User: I have a nanobody designed against ribosome recycling factor.

Target: MLSVPLNSFVHRVNDKQQVLNLVAEHGCQLKRIRRSRHWMLSGDEDQLRLLSDQLDSVSQQWIIKAINLALPKLTISLQQVLTEQPNLTVTQLVSLTDCSMEEARRAIDEHEGF

Starting nanobody: QVQLQESGGGLVQAGGSLRLSCAAAGRSFSLYTMGWFRQAPGKEREFVGTMRSSDGSTYYADSVKGRFIISRDNAKNTVYLQMNSLKPEDTAVYYCAALRRESSTGELLLYWGQGTQVTVSS

How does it sit?

Reply: All structures here are modelled, so every effect on binding is a prediction rather than a measurement. Numbering runs sequentially along each chain, not by an antibody scheme.

The nanobody's CDR3 spreads across target residues including R49, D53, I76 and T97. CDR2 meets the target helix carrying Q92, S95 and L96, while framework residues reach target E84, Q85 and L88. CDR1 touches target D46 and L50.

User: Compare each variant with the incumbent, the best design so far. What about S54N with L99Y? Binder S54 has no steady partner, and L99 rests against target L96 and T97.

Reply: Predicted binding is weaker, and the variant cannot be placed reliably. Tyrosine may crowd the leucine's space, but this pair cannot separate the substitutions.

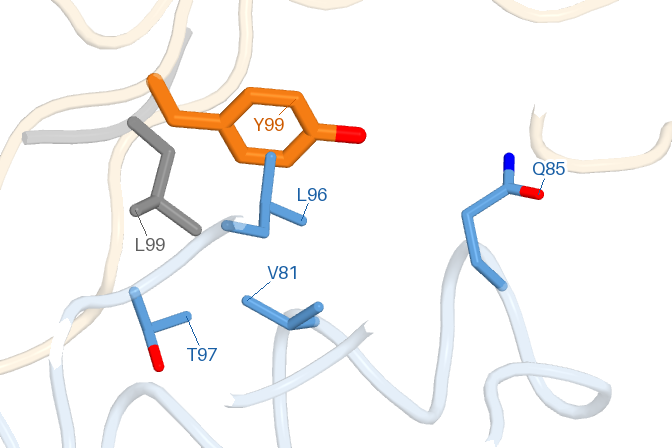
L99Y near target V81, Q85, L96 and T97, with the old side chain gray, the new one orange and the target blue. Throughout, dashed lines are the polar contacts of just the one model drawn; only those that persist from model to model count as bonds in the text.

User: And Y59H with T105R? Binder Y59 lies against target T91, Q92 and S95, while T105 grazes target N68.

Reply: This is a predicted loss. Histidine keeps target Q92 and S95 but loses T91, and the arginine finds no lasting partner. Binder E107 also drops its hydrogen bond to target T75. Either substitution could be responsible.

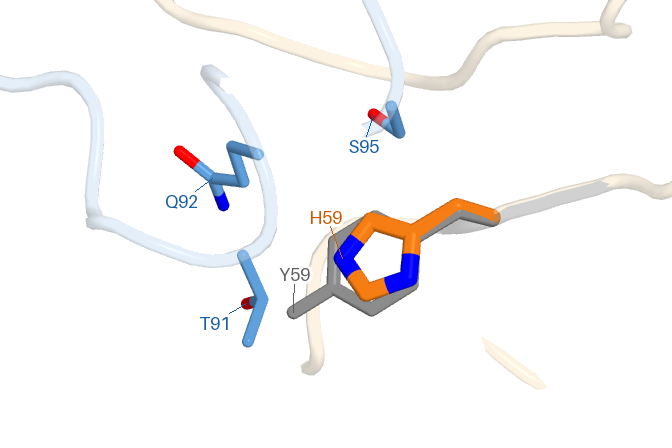
Y59H beside target T91, Q92 and S95, with the old binder laid onto the new pose.

User: What about L108Y? This CDR3 leucine contacts target I76, L78 and T97, with a backbone-to-backbone hydrogen bond to I76.

Reply: It brings a large predicted gain and becomes the incumbent. Tyrosine keeps the backbone bond and lies against target L78, V81 and T97. Binder R45 also gains hydrogen bonds to target E84 and Q85. A broad, rigid ring probably suits this largely nonpolar patch better.

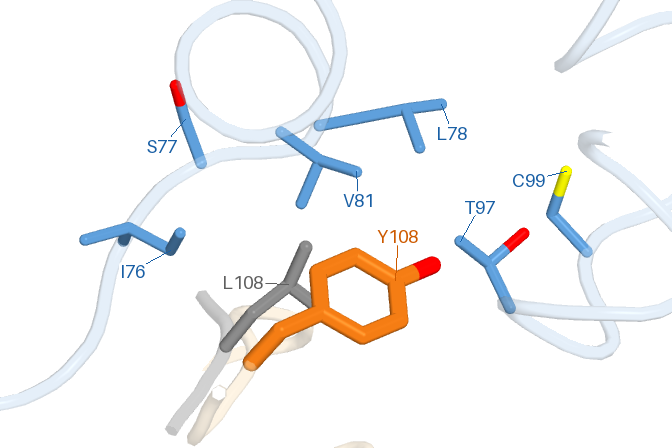
L108Y among target I76, L78, V81 and T97.

User: Next, E102D with Y108R? Binder E102 forms a salt bridge with target R49 and touches T75, and Y108 covers the patch just described.

Reply: Predicted binding is much weaker, with no dependable pose. The shorter acid might miss target R49, and arginine puts charge on a nonpolar surface. Either could contribute.

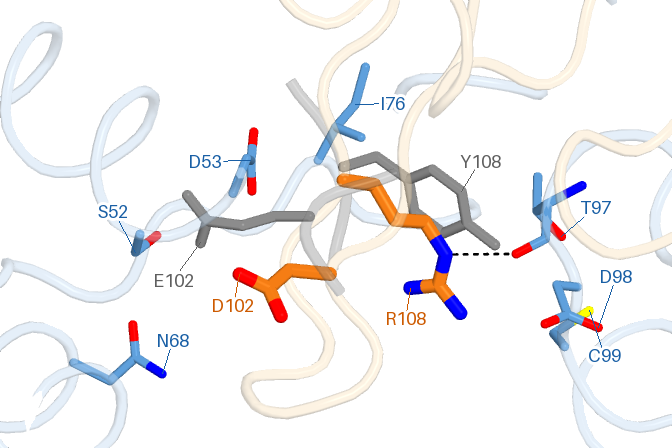
Y108R and E102D, with target D53, N68, I76 and T97.

User: How about Y108L with L109Y? Binder Y108 contacts target L78, V81 and T97, and L109 contacts target R49, L74 and T75.

Reply: The result is a predicted loss. L108 no longer reaches target V81, Y109 loses target R49, and binder R45 gives up its new hydrogen bonds. Undoing the earlier tyrosine plausibly matters, though L109Y is not assessed alone.

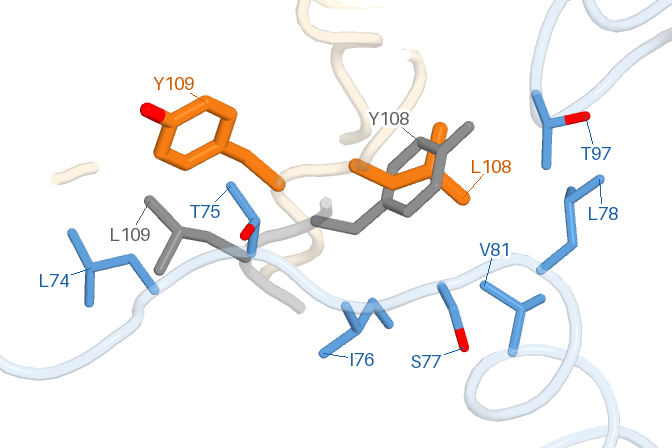
Y108L and L109Y near target L74, T75, L78 and V81.

User: And S54N alone? That CDR2 serine still has no steady partner.

Reply: Predicted binding is essentially unchanged, so the incumbent stays. Asparagine finds no partner either. This points toward L99Y in the first variant's loss, although the background differs.

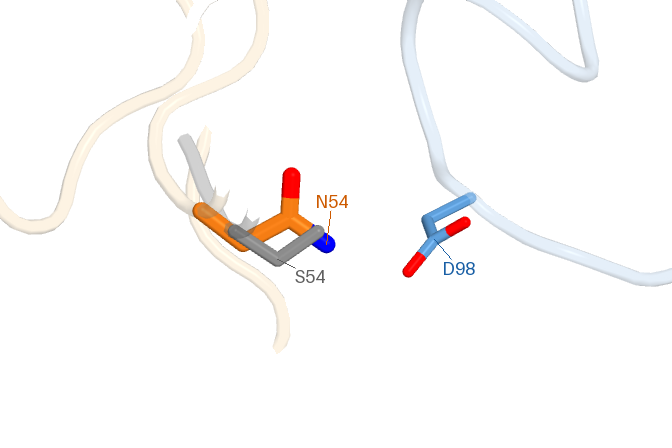
S54N near target D98.

User: What does Y108R do alone, replacing the ring against target L78, V81 and T97?

Reply: It gives a large predicted loss and no trustworthy pose, even without E102D. A flexible, charged side chain seems poorly matched to this patch.

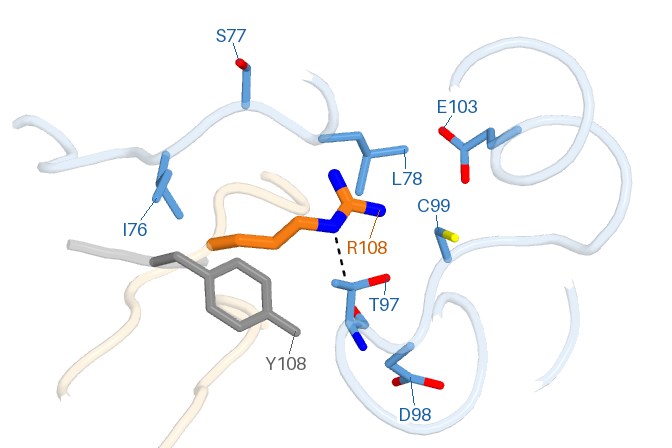
Y108R with target I76, L78, T97 and E103.

User: And T50H? This CDR2 threonine hydrogen-bonds to target S95 and presses against S95 and L96.

Reply: Predicted binding is far weaker, and the placement is uncertain. Threonine supplies a hydroxyl and a methyl in little space, which a histidine ring probably cannot match.

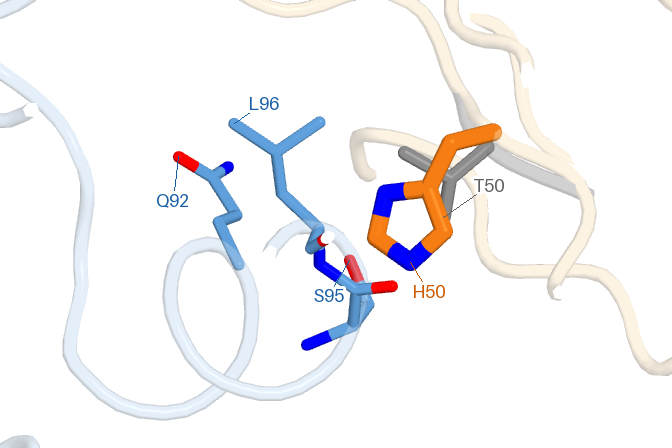
T50H by target Q92, S95 and L96, with the variant laid onto the earlier design's pose.

User: What about S28N with Y108M? Binder S28, in CDR1, touches target L50, and Y108 still covers target L78, V81 and T97.

Reply: Together they cause a large predicted loss. N28 only brushes target S52, L55 and I64. Methionine retains the tyrosine's partners and adds contact with target I76 and S77, so its contacts don't explain the result. The salt bridge from binder E102 to target R49 disappears, but neither substitution can be singled out.

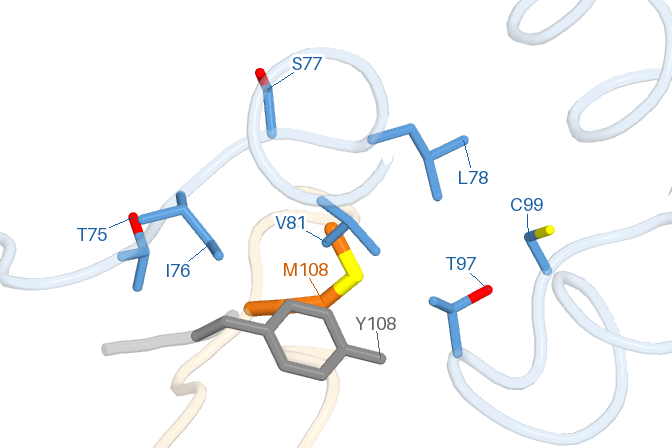
Y108M among target I76, S77, L78, V81 and T97.

User: Now R101Y with E102N? In CDR3, R101 forms a salt bridge with target E103, and E102 forms one with target R49.

Reply: This is a predicted gain, and the variant becomes the incumbent. The pose shifts. Y101 hydrogen-bonds to target R49 and the P72 backbone while nestling against N68, L71 and K73. N102 has no steady partner. CDR1 trades earlier contacts for target Q61, I64 and K65. Tyrosine's combined packing and hydrogen bonding may outweigh the two salt bridges, though both substitutions arrive together.

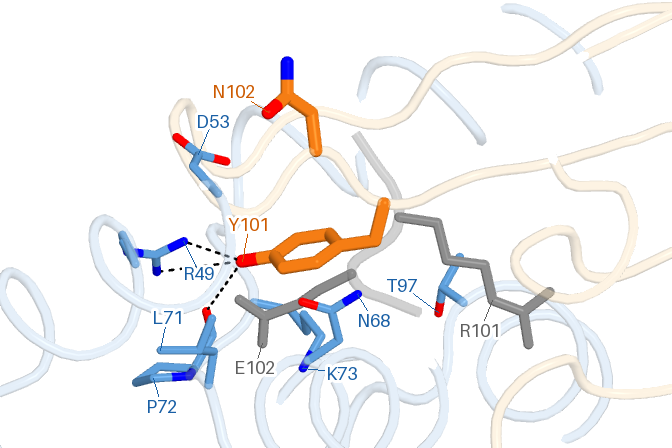
R101Y and E102N, with target R49, N68, L71, P72 and K73.

User: What about S103L? Binder S103 now hydrogen-bonds to target S52 and, through its backbone, to target R49.

Reply: Predicted binding is weaker. Leucine keeps the backbone bond and touches target N68 and L71, but loses the bond to S52. The added packing apparently cannot replace the hydroxyl.

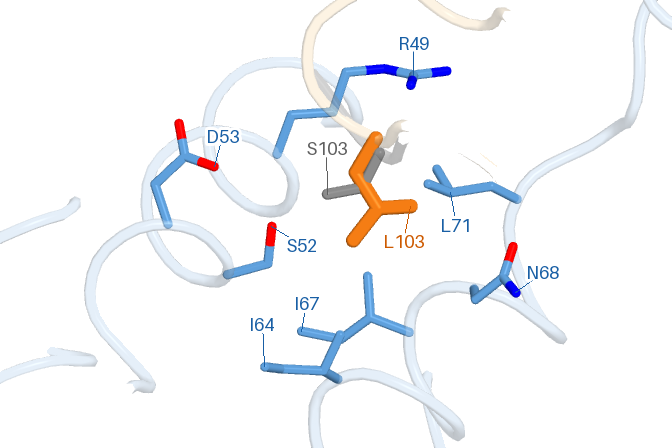
S103L among target R49, S52, N68 and L71.

User: And L99V with Y101R? Binder L99 sits against target V81 and L96, and Y101 occupies its site between target R49 and K73.

Reply: A large predicted loss follows. Valine touches only target L96, and arginine returns to target E103. The pose moves, taking CDR1 away from target Q61, I64 and K65. Both substitutions remove packing, so either might matter.

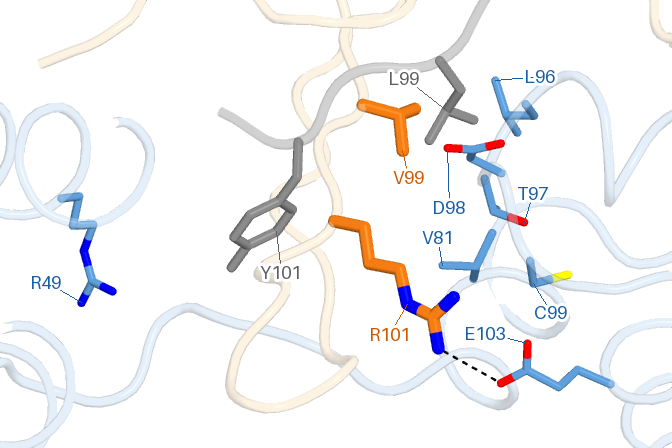
Y101R and L99V, with target R49, V81, L96 and E103.

User: What about Y101R alone, replacing those contacts with target R49, N68, L71, P72 and K73?

Reply: Predicted binding is again much weaker. Arginine pairs with target E103, the pose shifts, and the same CDR1 contacts vanish. With N102 held constant, this suggests that the tyrosine anchors the newer pose.

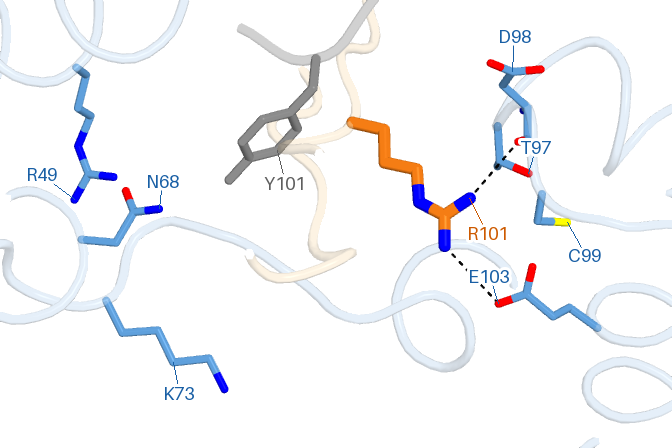
Y101R with target R49, N68, K73 and E103.

User: And Y59F, where the binder's ring meets target T91, Q92 and S95?

Reply: There is no clear predicted change, and the incumbent remains. Phenylalanine keeps all three contacts, suggesting the hydroxyl is dispensable.

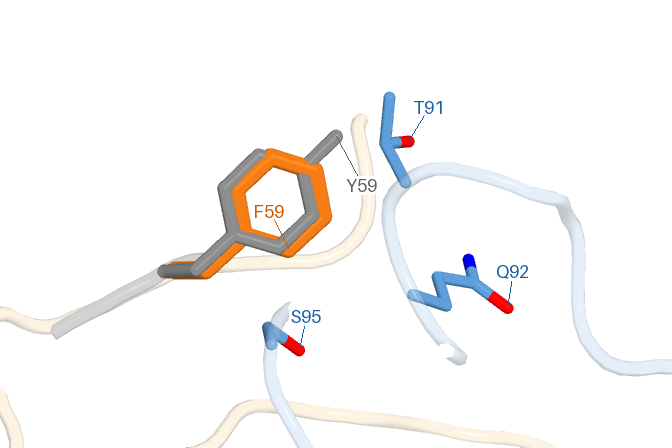
Y59F against target T91, Q92 and S95.

User: How about S54H? In the current pose, binder S54 touches target L69 and hydrogen-bonds to target D98.

Reply: That gives a predicted loss. Histidine keeps target L69 but loses the D98 bond, and binder S104 loses its bond to target D53. Position 54 accepted asparagine when it had no partner, but serine's small hydroxyl now seems useful.

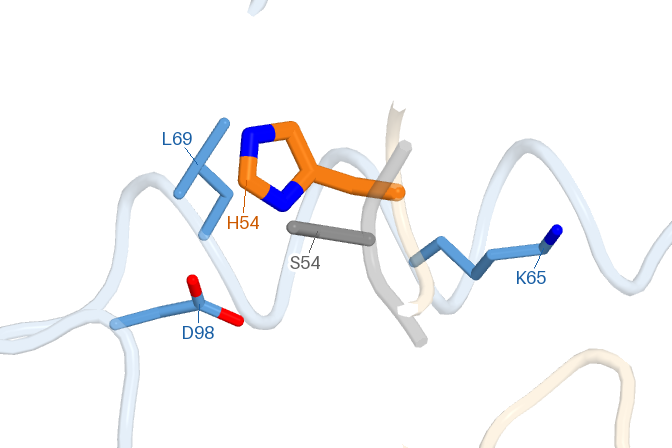
S54H near target K65, L69 and D98.

User: What of S30G with L99R? Binder S30 hydrogen-bonds to target Q61, and L99 contacts target V81 and L96.

Reply: Predicted binding is far weaker, with no settled pose. Glycine removes a hydroxyl, and arginine brings charge between nonpolar residues. Both are plausible causes.

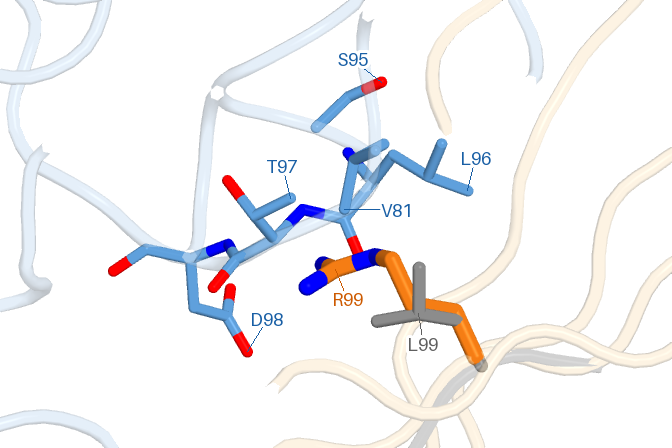
L99R near target V81, L96 and T97, with the variant laid onto the earlier design's pose.

User: And S28T with Y108E? Binder S28 just skims target Q61. Y108 now lies against target S77, L78, V81 and T97, hydrogen-bonding to the T97 backbone.

Reply: The predicted loss is large, and no reliable pose emerges. Charge in place of the ring is the likelier cause, given Y108R, but S28T may contribute.

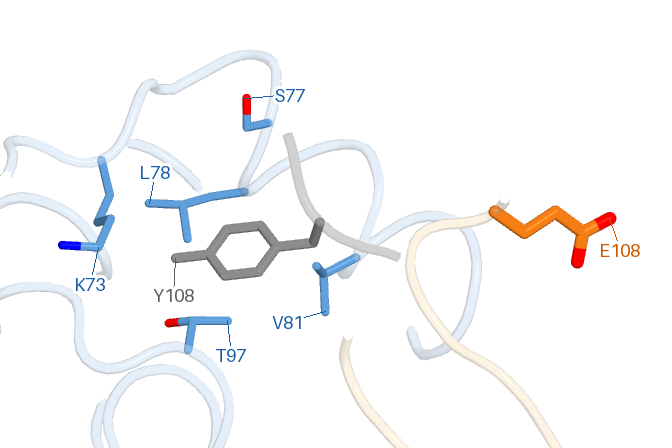
Y108E by target S77, L78, V81 and T97, with the variant laid onto the earlier design's pose.

User: What about S53R with G106S? Through their backbones, binder S53 hydrogen-bonds to target K65 and binder G106 to target S77.

Reply: Predicted binding is much weaker, and the model cannot place the variant with confidence. Arginine may be repelled by target K65, or the CDR3 loop may need glycine's flexibility. The pair leaves this unresolved.

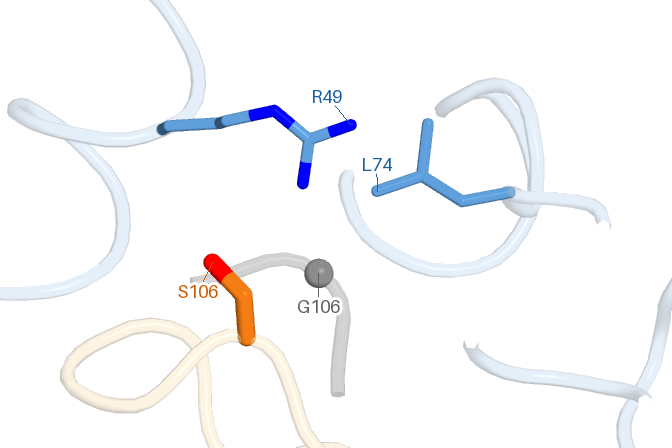
G106S near target R49 and L74, with the variant laid onto the earlier design's pose.

User: Which design is best overall, and what does this target want?

Reply: The best carries R101Y, E102N and L108Y. Its predicted binding is much stronger than the start's, and its interface is confidently modelled.

Final nanobody: QVQLQESGGGLVQAGGSLRLSCAAAGRSFSLYTMGWFRQAPGKEREFVGTMRSSDGSTYYADSVKGRFIISRDNAKNTVYLQMNSLKPEDTAVYYCAALRYNSSTGEYLLYWGQGTQVTVSS

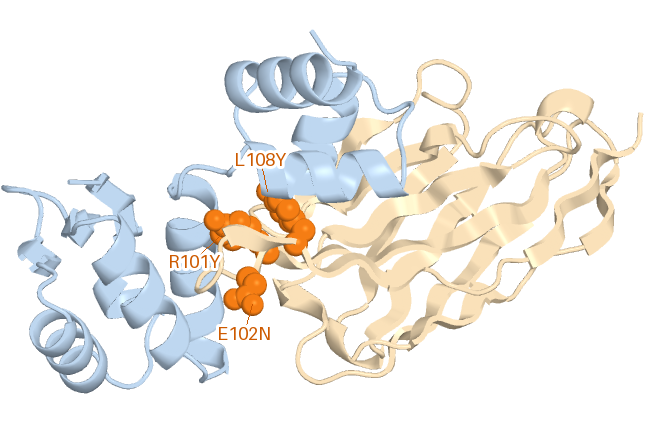
The final complex, with the target pale blue, the binder pale orange and the side chains that differ from the start as orange spheres.

The predictions favor two CDR3 tyrosines that both pack and hydrogen-bond. Y108 covers target L78, V81 and T97, while Y101 reaches target R49 and the stretch from N68 to K73.

Around them, the predictions favor small hydroxyl side chains at binder positions 50, 54 and 103, facing target S95, D98 and S52 respectively. Binder 59 accepts tyrosine or phenylalanine. Leucine at binder 99 appears suited to target V81 and L96, although its replacements all come in pairs. The framework adds hydrogen bonds from binder R45 and W112 around target E84 and Q85.

The predictions argue against charge at binder 108, arginine at 101, and bulky replacements for those small hydroxyl residues, even where a substitution offers a salt bridge or extra packing.